# Reading nanobody swaps against translation initiation factor 1A

The target is translation initiation factor 1A from the TACK group of archaea, a small protein that helps start protein synthesis. The site is a surface of strands and nearby loops, mixing hydrophobic, polar and charged side chains.

Target sequence: MSKNEEKSNKELVLPTEGQVVGIITQLLGFNRVKVKCADGKTRVCRIPGKMIKKVWLKEGDVVLVAPWEFQYDEKGDIIWRYEKNEIKELKERGLLGVLA

Starting nanobody: QVQLQESGGGLVQAGGSLRLSCAVSGIIAGSYTAYWYRQAPGKQRELVAIILKSGGTYYADSAKGRFTISRDNTKNTVYLQMDNLKPEDTAVYYCNAEKGLNSYWGQGTQVTVSS

Predicted structure:
Amino acid sequence: MSKNEEKSNKELVLPTEGQVVGIITQLLGFNRVKVKCADGKTRVCRIPGKMIKKVWLKEGDVVLVAPWEFQYDEKGDIIWRYEKNEIKELKERGLLGVLA
Amino acid sequence: QVQLQESGGGLVQAGGSLRLSCAVSGIIAGSYTAYWYRQAPGKQRELVAIILKSGGTYYADSAKGRFTISRDNTKNTVYLQMDNLKPEDTAVYYCNAEKGLNSYWGQGTQVTVSS
């Protein structure tokens, strides 16, 4: 009877295949940020236009990255910004990788 | 032009402490993100700690509570204070600085923790 553990899953955006969590380490201008990712890669990531209008990103934010199919190790898109309670849950699930 | 030079490594007994220094030249103090990495023999290099330009810090789980990254902008030097050292902390420790799209590495300093 472990169903009680499922009640928060609908609120937490999880990495799907190919996606990875990371920490913003630099703001690069021109809607780009440098992200140190849980898979150990450092990526230059684009901030999509819809996200720019709704979310202000800063150094230290924990984000979900969708790496580009081309230049997978070097580039990606930011698709989500995590809040503190979500970061704690990511740690508990082991999704921070080398960032734990 | 840009140079990172680590120092402060050595042999220490388990439970001991070391303070690593990374002297940085060619980049303006406070303008870069700094990192400590380590690599044990036969293993992949792993992140140990991050210090952001703002002073915010992050630590790998293996370092949390024992290691402290810091910087002194008047000396343009990044530090890693390592306390309660364990044999599994034995590795070459590397300083890394990133500014914009550029990434700069030191040559590393050996830390050996004896049991």

All structures and binding effects described here are computed predictions, not laboratory measurements. Numbering runs sequentially along each chain, with no antibody scheme, and CDR1 to CDR3 are the nanobody's variable loops. Every swap is in the nanobody. Each variant is built from and compared with the parent sequence, meaning the best design so far.

## p.Thr33Asn

Q: What happens when p.Thr33Asn places an amide in CDR1?

A: Predicted affinity falls. Thr33 hydrogen-bonds to the backbone of the target's Thr25, whereas the variant has no reliable pose. Asparagine also forms hydrogen bonds, but its longer reach may not suit this spacing.

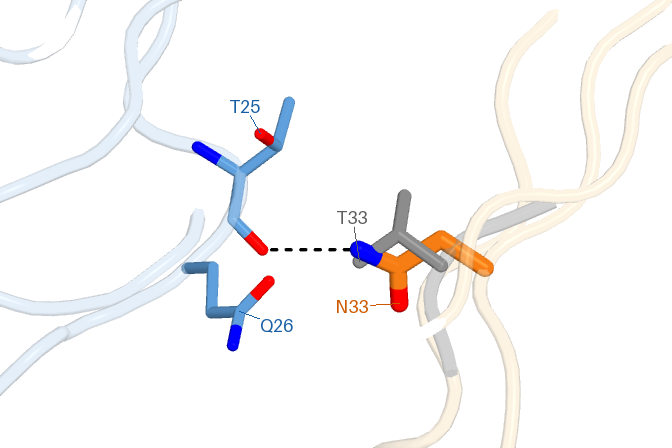
The p.Thr33Asn swap near target Thr25 and Gln26, with the old side chain gray, the new one orange and target residues blue. Here and below, any dashes link polar atoms that lie close in one sampled model; the description keeps to bonds found in a majority of the models.

## p.Leu52Glu and p.Gly100Pro

Q: How does the nanobody fare with p.Leu52Glu in CDR2 and p.Gly100Pro in CDR3?

A: It is predicted to bind far worse. Leu52 rests against the target's Thr25 and Glu59, and the Gly100 backbone hydrogen-bonds to target Gln26 and Lys34. The variant cannot be placed with confidence. Glutamate might repel Glu59, and proline restricts the backbone and removes its NH, so either could be responsible.

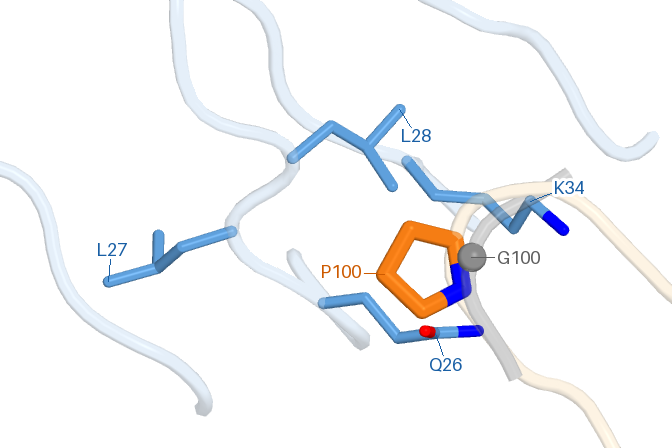
The p.Gly100Pro swap, laid onto the parent's pose, with target Gln26, Leu27, Leu28 and Lys34.

## p.Tyr58Val and p.Gly100Val

Q: What do valines do in CDR2 and CDR3, through p.Tyr58Val and p.Gly100Val?

A: The variant is expected to be a weaker binder, and its pose is uncertain. Tyr58 lies against the target's Ile23 and hydrogen-bonds to the target's Gly60 backbone. Valine may be too short there, or too bulky where Gly100 approaches the target.

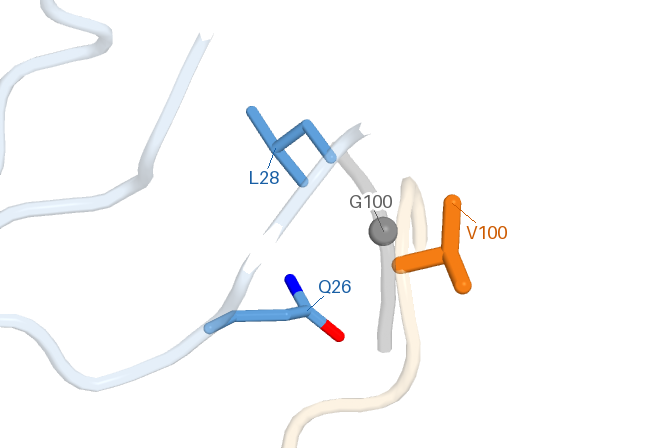
The p.Gly100Val swap beside target Gln26 and Leu28.

## p.Glu98Gln

Q: What follows when p.Glu98Gln neutralizes a CDR3 charge?

A: Predicted affinity falls sharply. Glu98 forms a salt bridge with the target's Lys34 and, through its backbone, a hydrogen bond to target Gln26. No dependable pose emerges with glutamine. Since the shapes are so similar, the negative charge probably matters.

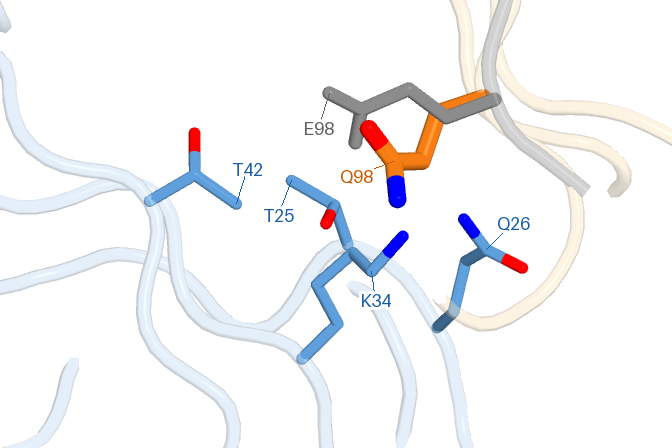
The p.Glu98Gln swap, laid onto the parent's pose, with target Thr25, Gln26, Lys34 and Thr42.

## p.Tyr58Phe

Q: How does removing a CDR2 hydroxyl with p.Tyr58Phe play out?

A: The variant is predicted to bind better. Phe58 still lies on the target's Ile23 and now packs against target Gly60 in place of the hydrogen bond. That bond may not have repaid the cost of taking a hydroxyl out of water. Phe58 enters the parent sequence.

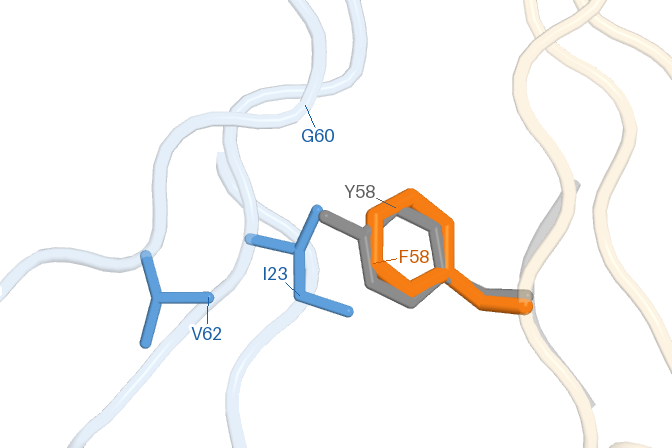
The p.Tyr58Phe swap among target Ile23, Gly60 and Val62.

## p.Thr33Ser and p.Phe58Tyr

Q: What results from pairing p.Thr33Ser with the reversal p.Phe58Tyr?

A: The pair scores below the parent sequence, with no trustworthy pose. Tyr58 is already known to trail Phe58, but the starting nanobody docks confidently with it. That suggests a cost from Ser33 too: threonine's methyl may help position its hydroxyl toward the target's Thr25.

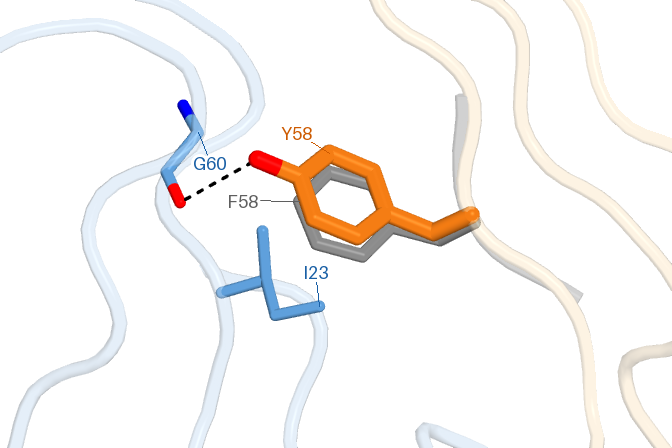
The p.Phe58Tyr swap beside target Ile23 and Gly60.

## p.Tyr59Lys and p.Leu101Phe

Q: Where do p.Tyr59Lys in CDR2 and p.Leu101Phe in CDR3 leave the design?

A: Predicted affinity is about unchanged. Either residue at 59 only grazes the target's Leu99 and Ala100. Phe101 settles onto target Leu28 and Val44, which Leu101 merely brushes, but the nanobody's Lys64 loses its hydrogen bond to the target's Ala100 backbone. These effects may cancel, and neither swap is kept.

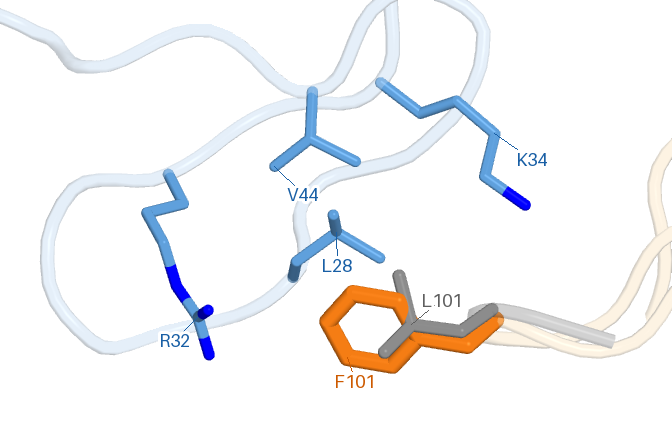
The p.Leu101Phe swap with target Leu28, Arg32, Lys34 and Val44.

## p.Thr33Ser and p.Leu52Lys

Q: What if p.Thr33Ser comes with p.Leu52Lys?

A: A much weaker binder is expected, and the pose is unresolved. Lysine might seem a partner for the target's Glu59, but leucine's compact hydrophobic shape may matter more against Glu59 and neighboring Thr25. Ser33 is also suspect, so the blame cannot be assigned.

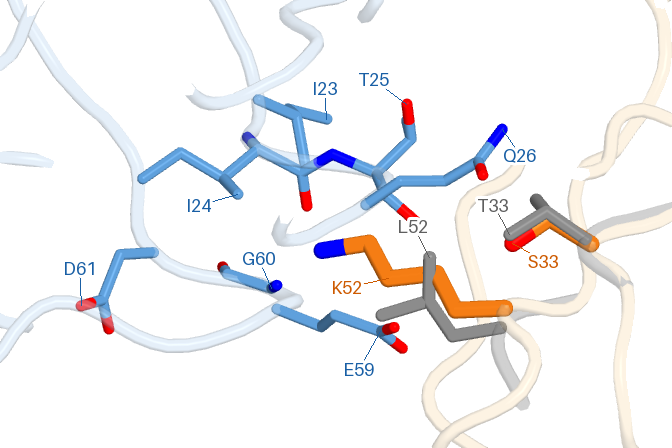
The p.Leu52Lys and p.Thr33Ser swaps, laid onto the parent's pose, with target Ile23 to Gln26 and Glu59 to Asp61.

## p.Ile50Trp and p.Leu52Ser

Q: How does CDR2 respond to p.Ile50Trp with p.Leu52Ser?

A: Predicted affinity falls steeply, and no convincing pose appears. In the parent sequence, Ile50 only skims the target's Lys36. Tryptophan may overfill that space, while serine may be too small and polar to replace Leu52 against target Thr25 and Glu59.

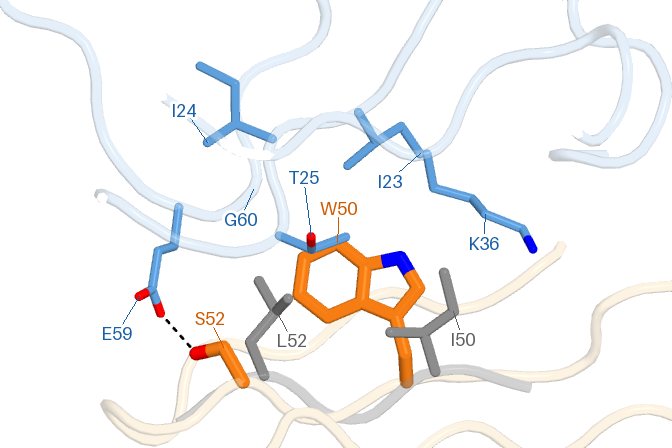
The p.Leu52Ser and p.Ile50Trp swaps with target Ile23, Ile24, Thr25, Lys36, Glu59 and Gly60.

## p.Gly56Gln and p.Leu101Phe

Q: What does p.Gly56Gln in CDR2 do alongside p.Leu101Phe?

A: Together they score above the parent sequence. Gly56 has no steady contact, and Gln56 lightly touches the target's Glu59 and Gly60. Phe101 again covers target Leu28 and Val44. An aromatic ring suits that hydrophobic patch, but neither swap is tested alone, so the credit stays with the pair. Both are carried forward.

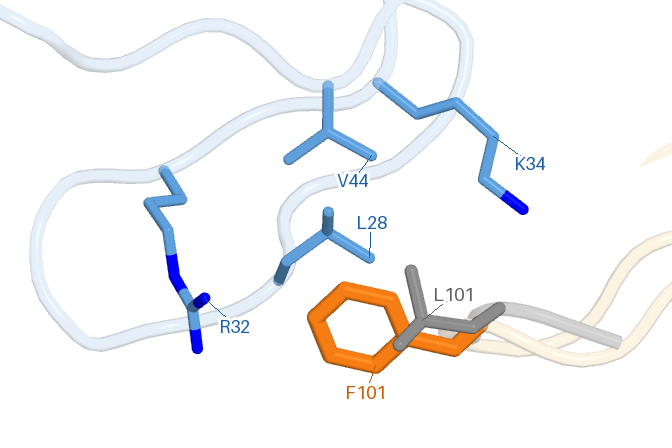
The p.Leu101Phe swap near target Leu28, Arg32, Lys34 and Val44.

## p.Lys99Arg

Q: What comes of exchanging positive side chains in CDR3 with p.Lys99Arg?

A: Predicted binding holds roughly steady. Lysine and arginine each just graze the target's Gln26, so arginine apparently finds nothing more to hold. Lys99 stays.

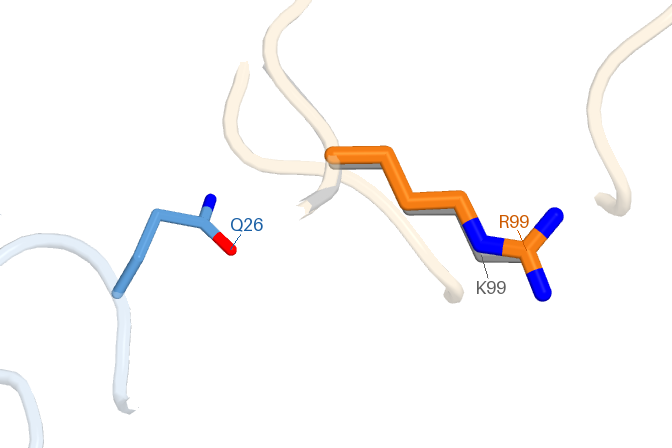
The p.Lys99Arg swap next to target Gln26.

## p.Tyr35Ala

Q: What happens when p.Tyr35Ala trims a CDR1 ring to a methyl?

A: Predicted affinity rises greatly. Tyr35's hydrogen bond to the target's Thr25 disappears, and Ala35 packs against target Lys36. The nanobody's Thr33 now also presses on Thr25, while its framework Tyr37 gains packing on target Gly40 and a hydrogen bond to target Thr42. The ring probably kept the surfaces from seating closely. Ala35 joins the parent sequence.

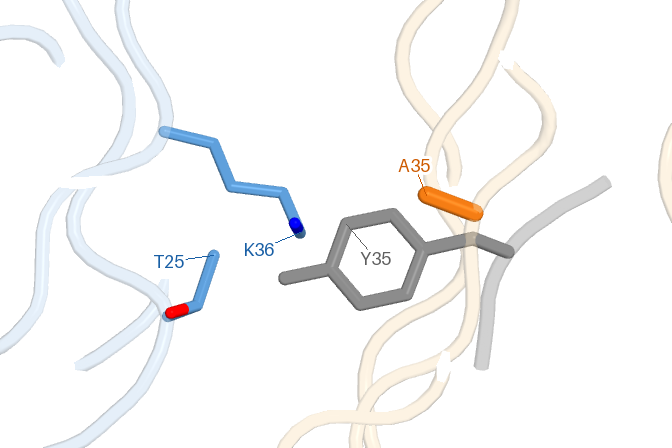
The p.Tyr35Ala swap with target Thr25 and Lys36.

## p.Ile50Pro

Q: How does p.Ile50Pro affect the design?

A: The variant is predicted to bind worse. Ile50 now sits firmly on the target's Ile23 and Lys36, which proline scarcely reaches. The nanobody's Leu47 picks up contact with Lys36, apparently without making up the loss. Proline may also disturb the local backbone.

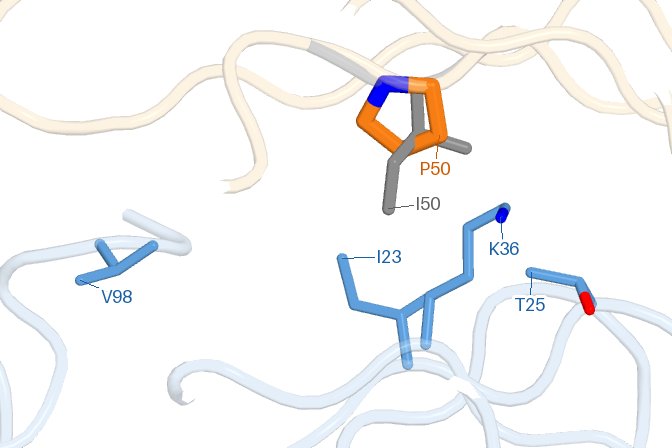
The p.Ile50Pro swap among target Ile23, Thr25, Lys36 and Val98.

## p.Lys53Ala

Q: What is the effect of shortening a CDR2 lysine with p.Lys53Ala?

A: The variant scores about level with the parent sequence. Lys53 forms a salt bridge with the target's Glu59, while alanine makes no lasting contact. The bridge seems to add little, perhaps because water competes for the charges. Lys53 is retained.

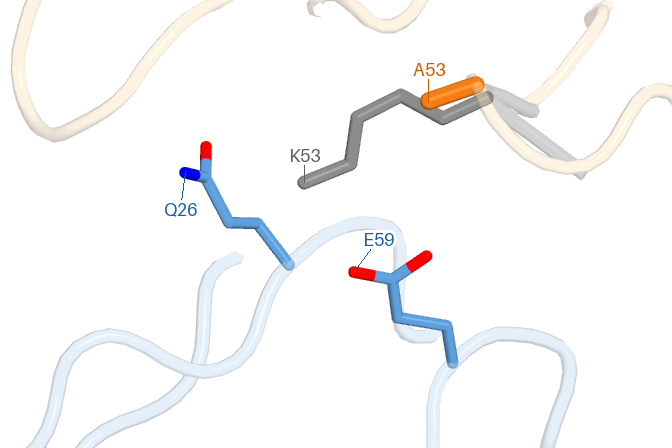
The p.Lys53Ala swap near target Gln26 and Glu59.

## p.Phe58Asp

Q: How does an acidic side chain fare in CDR2, through p.Phe58Asp?

A: It is expected to make a far weaker binder, with no reliable pose. Phe58 by now nestles against the target's Ile23, Gly60 and Leu99. Aspartate would probably cover little of that nonpolar surface and be costly to bury.

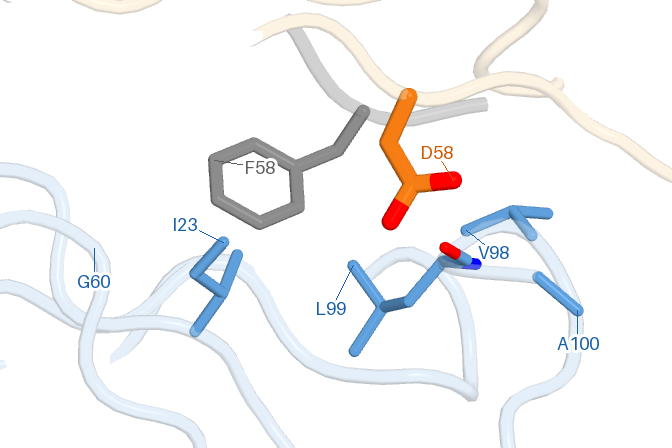
The p.Phe58Asp swap with target Ile23, Gly60, Val98, Leu99 and Ala100.

## p.Tyr59Val and p.Asn102Asp

Q: What do p.Tyr59Val in CDR2 and p.Asn102Asp in CDR3 do together?

A: Predicted affinity barely moves. The backbone hydrogen bond from position 59 shifts from the target's Leu99 to its Val98, position 102 keeps its backbone bond to target Lys34, and the nanobody's Asp61 gains packing on target Gly97. Bonding through the backbone may explain the tolerance. Neither swap is adopted.

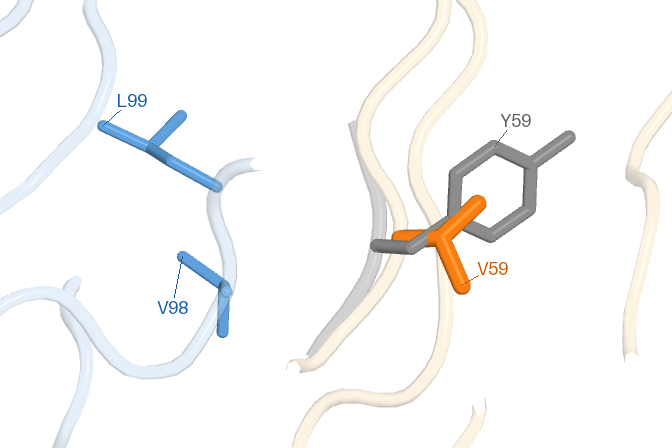
The p.Tyr59Val swap beside target Val98 and Leu99.

## The resulting design

The best design carries p.Tyr35Ala, p.Gly56Gln, p.Tyr58Phe and p.Leu101Phe. It is predicted to bind far better than the start, with a confidently modelled interface.

Final nanobody: QVQLQESGGGLVQAGGSLRLSCAVSGIIAGSYTAAWYRQAPGKQRELVAIILKSGQTFYADSAKGRFTISRDNTKNTVYLQMDNLKPEDTAVYYCNAEKGFNSYWGQGTQVTVSS

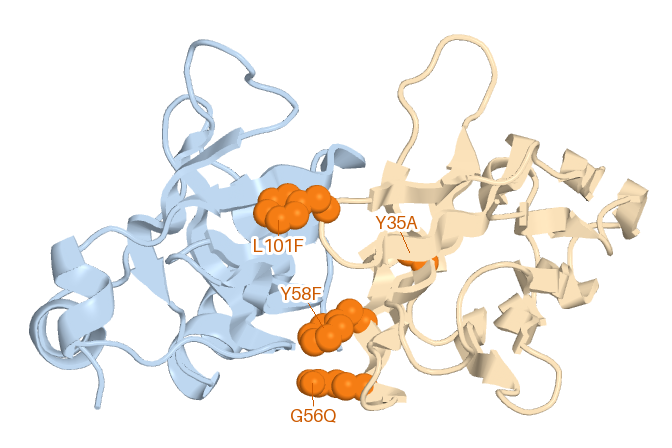
The whole final complex, with the target pale blue, the nanobody pale orange and side chains that differ from the start as orange spheres.

## What this target wants

The predictions favor close, largely hydrophobic packing. A small alanine at nanobody position 35 appears to let Thr33 and Tyr37 settle against the target. Ile50 and Phe58 cover the target's Ile23, and Leu52 rests on its Thr25 and Glu59. Phe101, favored together with Gln56, meets target Leu28, Arg32 and Val44.

Among polar contacts, the predictions favor threonine at 33 and a negative charge at 98, where glutamate ends up pairing with the target's Lys34 and Lys36. Nanobody positions 53, 59, 99 and 102 appear tolerant of the swaps tried.

The predictions argue against tyrosine at 35, proline at 50, aspartate at 58 and glutamine at 98. Replacing the nanobody's Leu52 or Gly100 also looks risky, although those swaps always come with another.